# Side-chain replacements in a minibinder against a response regulator receiver protein

The target is a response regulator receiver protein from Sphingobacteriaceae, with the sequence: MSKKIIVIEDNHDILDMIAYILEDEGYQVISSLNSEPLEDVENHKPNLILLDDWLPDSYGHDLCRELKASPATAHIPVLLISSVRNLQEIALECNADGFIRKPFDIEYLISTVRHHLDVKPLETSGH

The starting design is a 63-residue minibinder: MSKKEKREMLRKLVQEFFKLAQKFDEYIKDNGDDDDDDDDDDEIRKEFHEMMEGFLYLLRKLS

This is the structural model for those sequences.
């Protein structure tokens, strides 16, 4: 079963390009210009959320904080995306699992997403 | 050109357009006085989107 990623980005072109890139890697993508999909996360059952911090209806870090505070959704990896210089501090404050600083390359997007989806690498087989 | 070489070249084109879209978005957001240019920014974003939509359409046809 392919992994499912919610992508929240208020720029149509960036959103469409991220969706194209991730779909080409074999992921299912739920894309939105606003936070609407996060109102129904339990039905979507995503394996990872890419969340722009500056949204027309809210701040992504506030939404991330809410997701992490709920036992039903706290386990879902959340990556904040933004161009702000203090993004690392913002991500720590809201308990995001990581962050992606704009601008970023395709390869950085793919590798970062893959890393957070693959939380249990096989190298631990030696135990 | 082999299928693998074409796919690799398309990936490079996608990377360039992805960089362009991000730089354009950054320019619009960082333009210093957003509060008095709202209508002009919306029209420019729409025109840029139509161009990028055409590019994505071509990408999907080439894939």
């Amino acid at each position: 079963m392919s992994k499912k990623i919610i992508v929240i980005e208020d720029n149509h072109d960036i959103l469409d390009m991220i969706a194209y890139i991730l779909e080409d890697e074999g992921y299912q993508v739920i894309s939105s210009l606003n936070s609407e999909p996060l109102e129904d996360v339990e039905n979507h059952k995503p394996n990872l959320i890419l969340l722009d911090d500056w949204l027309p209806d809210s701040y992504g870090h506030d939404l991330c904080r809410e997701l992490k505070a709920s036992p039903a959704t706290a386990h879902i990896p959340v990556l904040l995306i933004s161009s702000v210089r203090n993004l690392q501090e913002i991500a720590l404050e809201c308990n995001a699992d990581g962050f992606i600083r704009k601008p970023f390359d395709i390869e950085y997007l793919i590798s970062t997403v893959r890393h957070h989806l693959d939380v249990k690498p096989l190298e631990t087989s030696g135990h | 050109m082999s299928k693998k070489e074409k796919r690799e070249m398309l990936r490079k084109l996608v990377q360039e357009f992805f960089k362009l879209a991000q730089k354009f978005d950054e320019y619009i957001k960082d333009n210093g006085d957003d509060d008095d240019d709202d209508d002009d920014d919306d029209e420019i974003r729409k025109e840029f989107h139509e161009m990028m939509e055409g590019f994505l359409y071509l990408l999907r046809k080439l894939s």

Two binder helices lie across a target surface that includes I14, M17, Y20, I21, I106 and the P103–D105 loop, bordered by acidic residues such as D13, D24 and E25. All structures and binding outcomes here come from model predictions, not measurements. Each step is compared with the parent sequence, the best design up to that point.

## The acidic edge and target Y20

The first step, R7K, alters a binder arginine that forms a salt bridge with target D24. Predicted binding is essentially unchanged, and the parent sequence stays. The lysine only grazes D24, suggesting that this bridge contributes little.

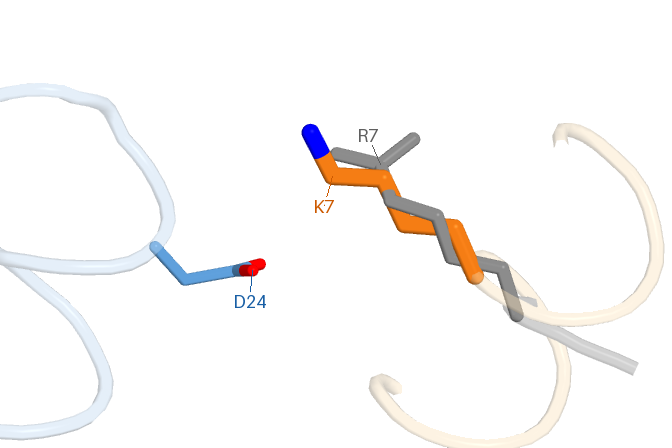
R7K near target D24, with the old side chain in gray, the new one in orange and target residues in blue. Only one of the repeated predictions is pictured each time, with dashes for its possible hydrogen bonds; only those that persist from model to model count as bonds in the text.

In K19M/L59F, the lysine has no stable target contact and the leucine rests on target Y20. The pair is predicted to boost binding and is carried forward. M19 reaches target P103 and D105, while F59 keeps the Y20 packing and adds a backbone hydrogen bond to it. Added nonpolar contact may help, but neither replacement is tested alone.

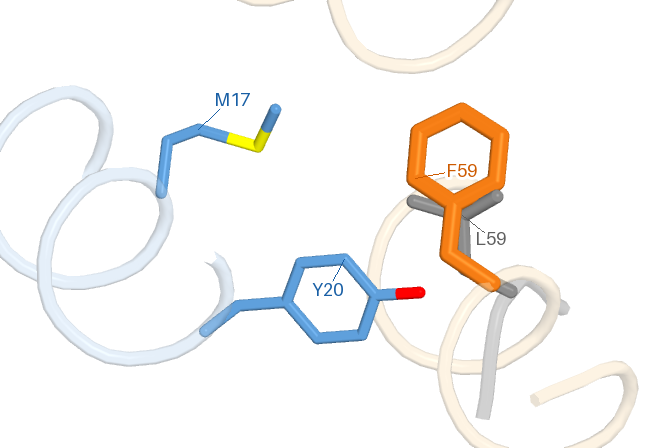
L59F beside target M17 and Y20.

## Target H12, D13 and the P103–I106 segment

H49R replaces a histidine that packs against target H12 and D13 and hydrogen-bonds to D13. The variant is far less likely to bind, by the model, and is discarded. It has no reliable placement on the target; the compact ring may provide a fit that flexible arginine cannot.

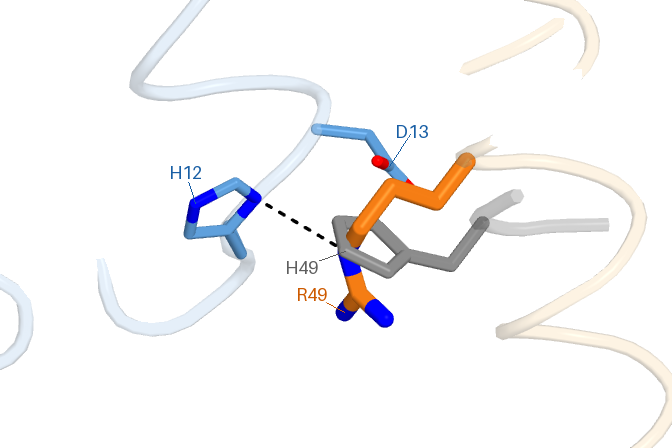
H49R with target H12 and D13.

Q22V/F48K changes a glutamine that contacts target I14 and P103 and hydrogen-bonds to the F104 backbone, along with a phenylalanine that brushes target D13. It underperforms severely in silico and is dropped. The model cannot place it with confidence. Valine's side chain cannot form the hydrogen bond, a plausible cause, although F48K may share responsibility.

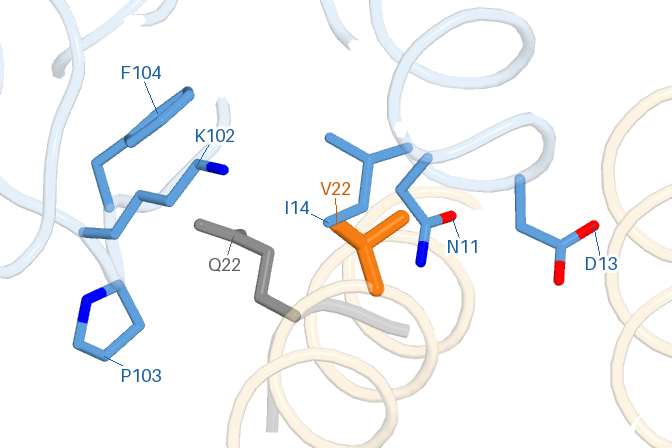
Q22V, overlaid on the earlier design's pose, near target I14, P103 and F104.

Next comes Q15N/F18L. Binder Q15 contacts target D105 and I106 and hydrogen-bonds to the I106 backbone; binder F18 lies against target M17, I18, I21, F104 and D105. The combination is predicted to strengthen binding and becomes the parent sequence. N15 preserves the glutamine's contacts, while L18 gives up I18 and gains I106. Smaller side chains may seat the helix better, though their effects are not separated.

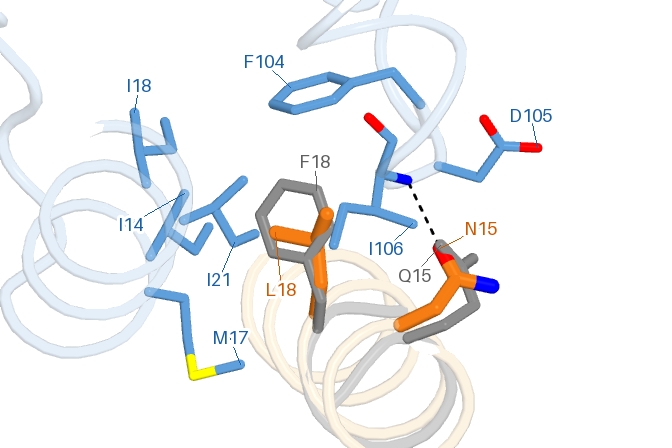
F18L and Q15N among target M17, I21, F104, D105 and I106.

## Polar contacts around the hydrophobic patch

D25S shortens an aspartate that hydrogen-bonds to target N11 and packs on N11 and I14, close to the like-charged target E9. The replacement is predicted to diminish binding and is not kept. Serine scarcely reaches N11 or I14, so the lost contacts probably outweigh any relief from repulsion.

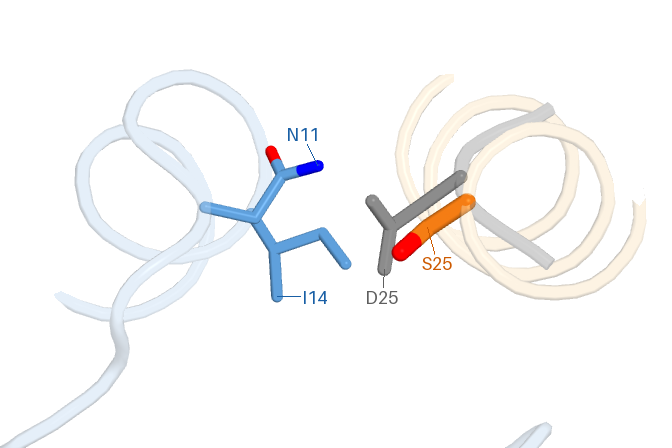
D25S next to target N11 and I14.

In R11K/F48Y, the arginine forms salt bridges with target E25 and E107 and packs on I106, while the phenylalanine rests on target D13. This variant underperforms in silico, leaving the parent sequence in place. K11 pairs with D24 and E25 but loses E107 and I106, and Y48 makes only marginal contact with D13. Arginine's broader head may span this site better, but either replacement could be responsible.

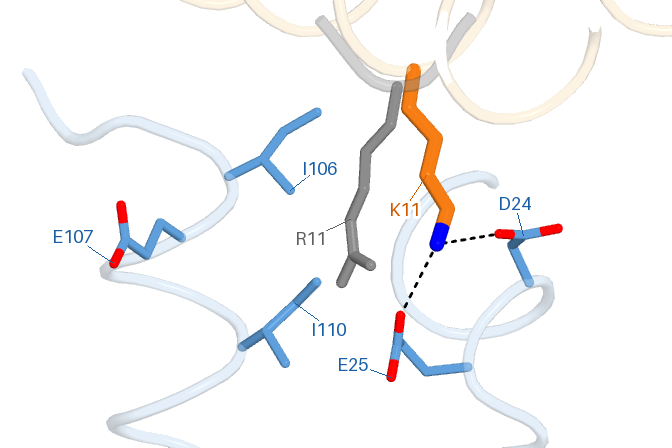
R11K near target D24, E25, I106 and E107.

F48S removes the same ring from target D13. By the model, the variant is less likely to bind, and it is set aside. Serine hardly touches D13, and binder H49 also loses its packing there, suggesting that a large neighbor supports the histidine.

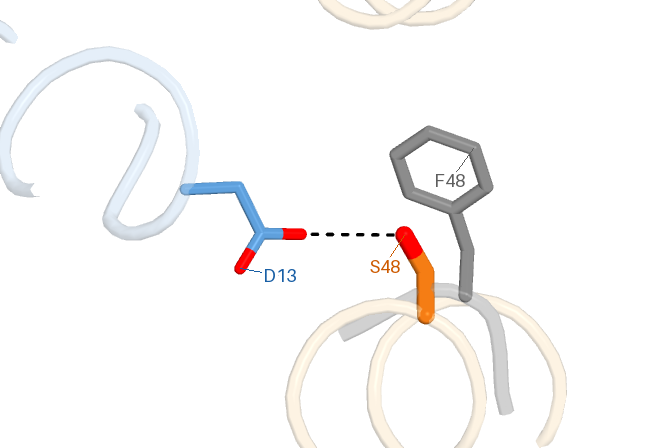
F48S beside target D13.

N15M replaces the amide that contacts target D105 and I106 and hydrogen-bonds to the I106 backbone. It is predicted to weaken binding sharply and is rejected. Methionine packs on I106 and E107 without that bond, and binder L18 loses target I21 and F104. The amide probably holds the helix in register.

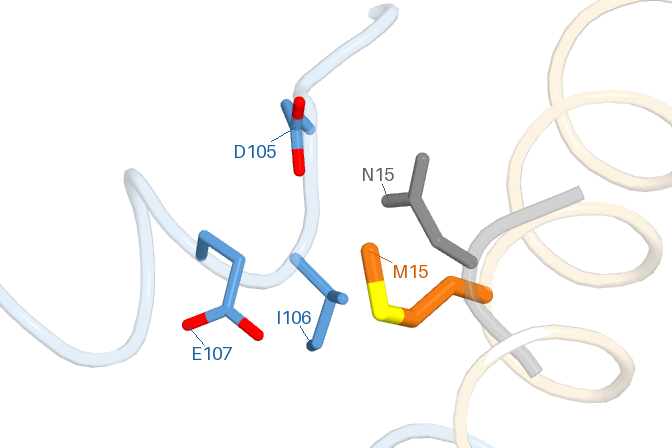
N15M with target D105, I106 and E107.

D30G/H49R combines a position with no stable target contact and the histidine at target H12 and D13. The pair underperforms by a wide margin in silico and is not retained. G30 makes no stable contact, while R49 forms a salt bridge with D13 but loses H12. As with H49R alone, favorable charge appears insufficient to replace the ring.

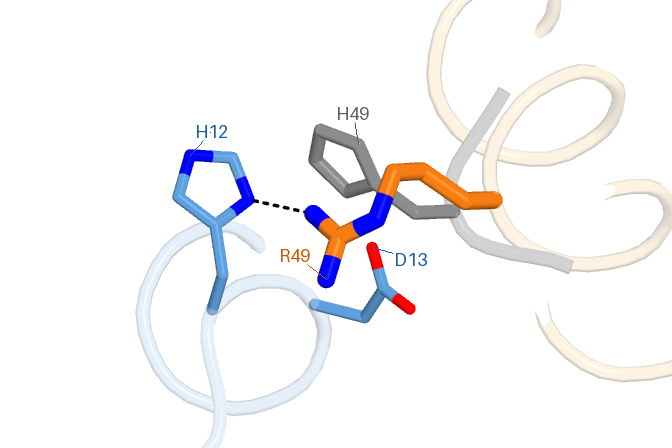
H49R near target H12 and D13.

N15Y/F17Y alters the asparagine bonded to the target I106 backbone and a phenylalanine that skims target M17. The result is much less likely to bind, by the model, and N15 and F17 stay. No dependable bound arrangement emerges. Loss of the amide would fit the N15M result, although F17Y may contribute.

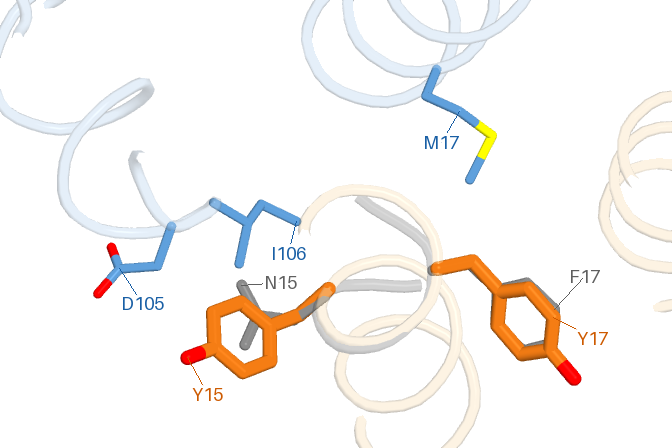
N15Y and F17Y near target M17, D105 and I106.

## The target helix from D13 to D24

L56M changes a leucine lying across target D16, M17 and Y20. Predicted binding holds level, so leucine is kept. Methionine retains M17 and Y20, and binder R60 gains a salt bridge with D16. Either long nonpolar side chain seems adequate.

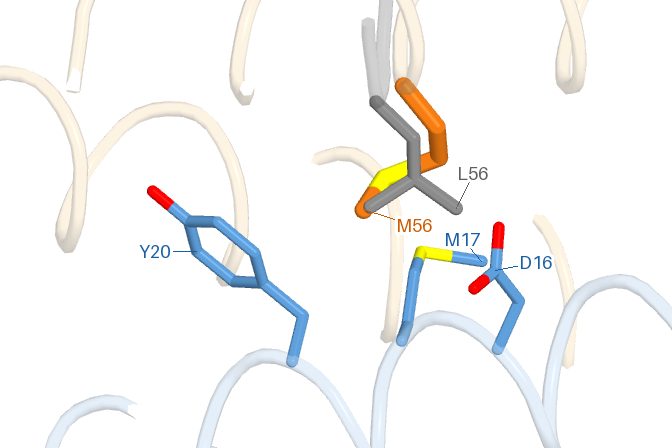
L56M against target D16, M17 and Y20.

R7K returns on the current parent sequence, where the arginine still pairs with target D24. The two perform alike in silico, and R7 remains. Lysine now has no persistent target contact, again suggesting a dispensable bridge.

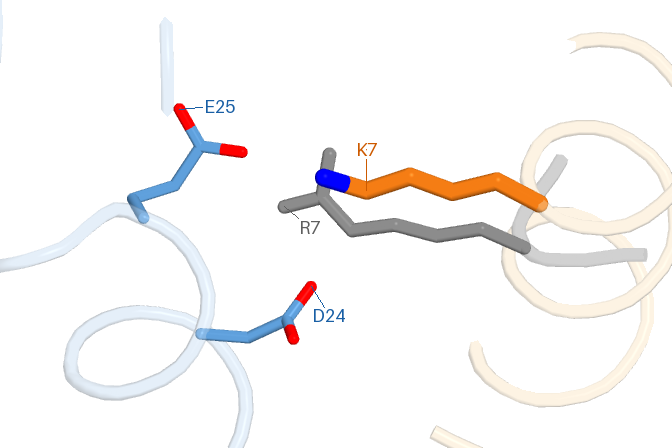
R7K near target D24 and E25.

In V14I/F48Y, the valine packs on target Y20 and I21 and the phenylalanine on target D13. The variant is about as likely to bind, by the model, and is not adopted. Binder I14 adds target M17 and Y48 hydrogen-bonds to D13, but binder L18 loses target I21 and D105. Gains and losses may cancel.

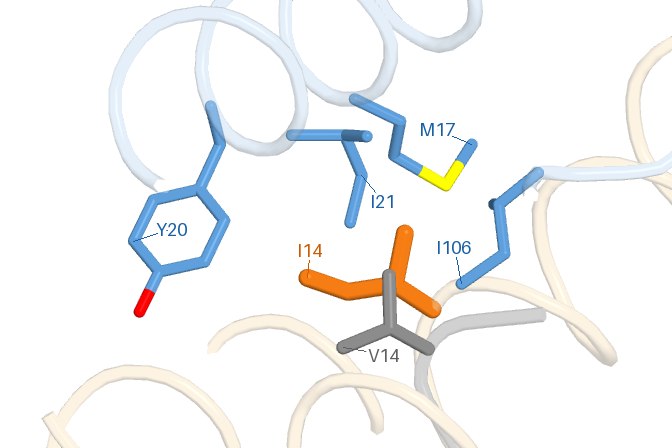
V14I among target M17, Y20, I21 and I106.

F59A removes a ring that packs on target Y20, at a position with a backbone hydrogen bond to that residue. The variant outperforms the parent sequence in silico and takes its place. Alanine still touches Y20, without the hydrogen bond. The contacts do not explain the gain, but the ring is evidently unnecessary in the model.

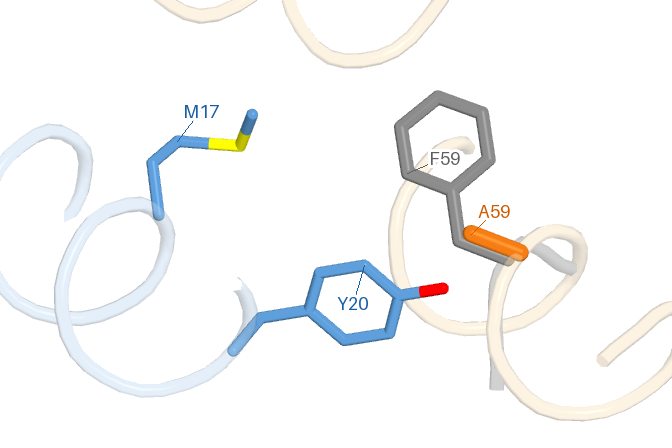
F59A beside target M17 and Y20.

E26M/L56V changes a glutamate without stable target contacts and the leucine spanning target D16, M17 and Y20. It is predicted to diminish binding greatly and is discarded. M26 reaches target S83 and P103, whereas V56 retains only M17. Valine may be too short and is less favorable in helices, though an effect of E26M cannot be excluded.

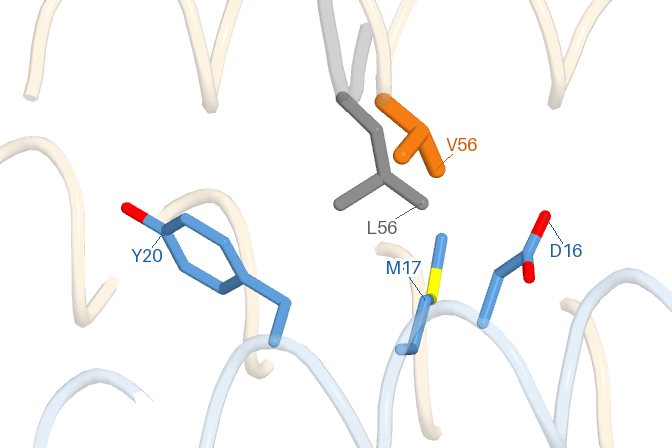
L56V with target D16, M17 and Y20.

M52T replaces a methionine resting on target D13 and M17. This step is predicted to boost binding and supplies the new parent sequence. Threonine keeps that packing and adds a hydrogen bond to D13. Its hydroxyl and methyl groups probably suit this boundary between acidic and nonpolar surface.

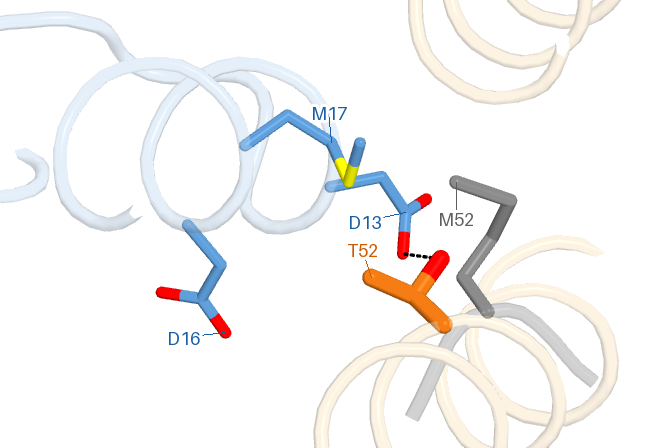
M52T near target D13, D16 and M17.

## Outside the contact surface

D30G alone changes a binder residue with no stable target contact. Predicted binding is similar, and D30 stays. Glycine also makes no stable contact, which supports H49R as the cause of the earlier D30G/H49R result.

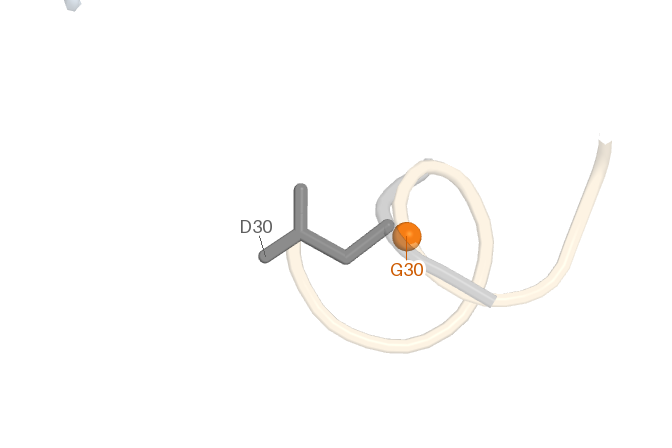
D30G, with no target residue close enough to be drawn.

S2T/D35G alters binder loop positions that have no lasting contact with the target. It matches the parent sequence in silico and is not carried forward. Both new residues remain outside the interface, which likely explains the indifference.

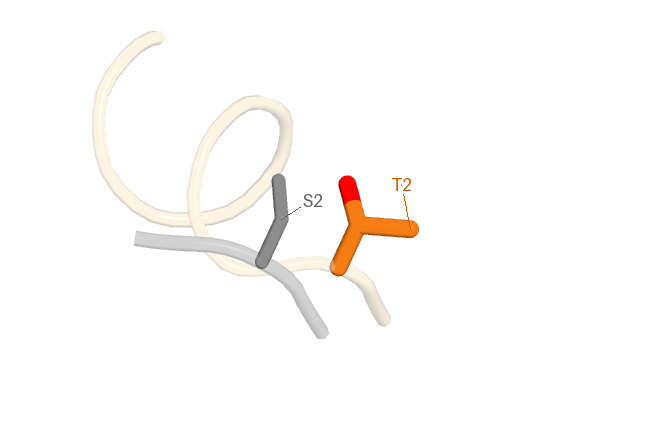
S2T, with no target residue near enough to show.

## What the target favors

The best design carries Q15N/F18L/K19M/M52T/L59A. It has a confidently modelled interface and far outperforms the starting design in silico.

Its sequence is: MSKKEKREMLRKLVNEFLMLAQKFDEYIKDNGDDDDDDDDDDEIRKEFHEMTEGFLYLARKLS

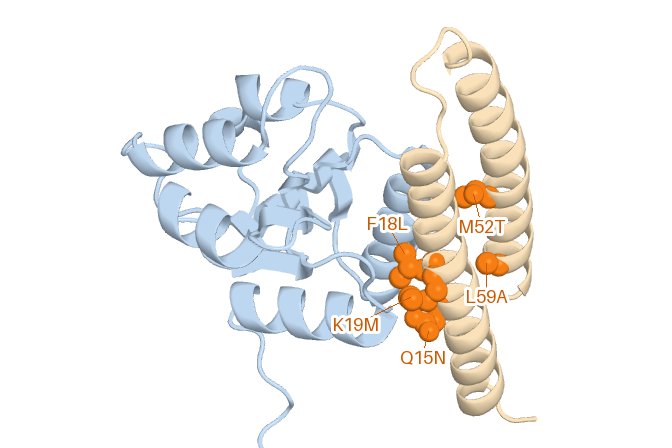
The final complex, with the target in pale blue, the binder in pale orange and side chains that differ from the start as orange spheres.

The predictions favor nonpolar packing framed by well-placed hydrogen bonds. Binder V14, L18 and L56 cover the target's hydrophobic patch around M17, Y20 and I21, and M19 extends contact to P103 and D105. Position 56 accepts leucine or methionine, while alanine is preferred to phenylalanine at 59.

On the binder's first helix, the model favors an amide at 15 for the target I106 backbone and aspartate at 25 for target N11. Q22, bonded to the target F104 backbone, and R11, paired with target E25 and E107, also seem worth keeping, although they are only changed alongside other residues. Around target D13, the preferred set is histidine at 49, threonine at 52 and an aromatic ring at 48.

The predictions disfavor methionine at 15, arginine at 49 and serine at 25 or 48, and paired replacements cast doubt on tyrosine at 15 and valine at 22 or 56. The tested changes at binder positions 2, 7, 30 and 35 make little predicted difference.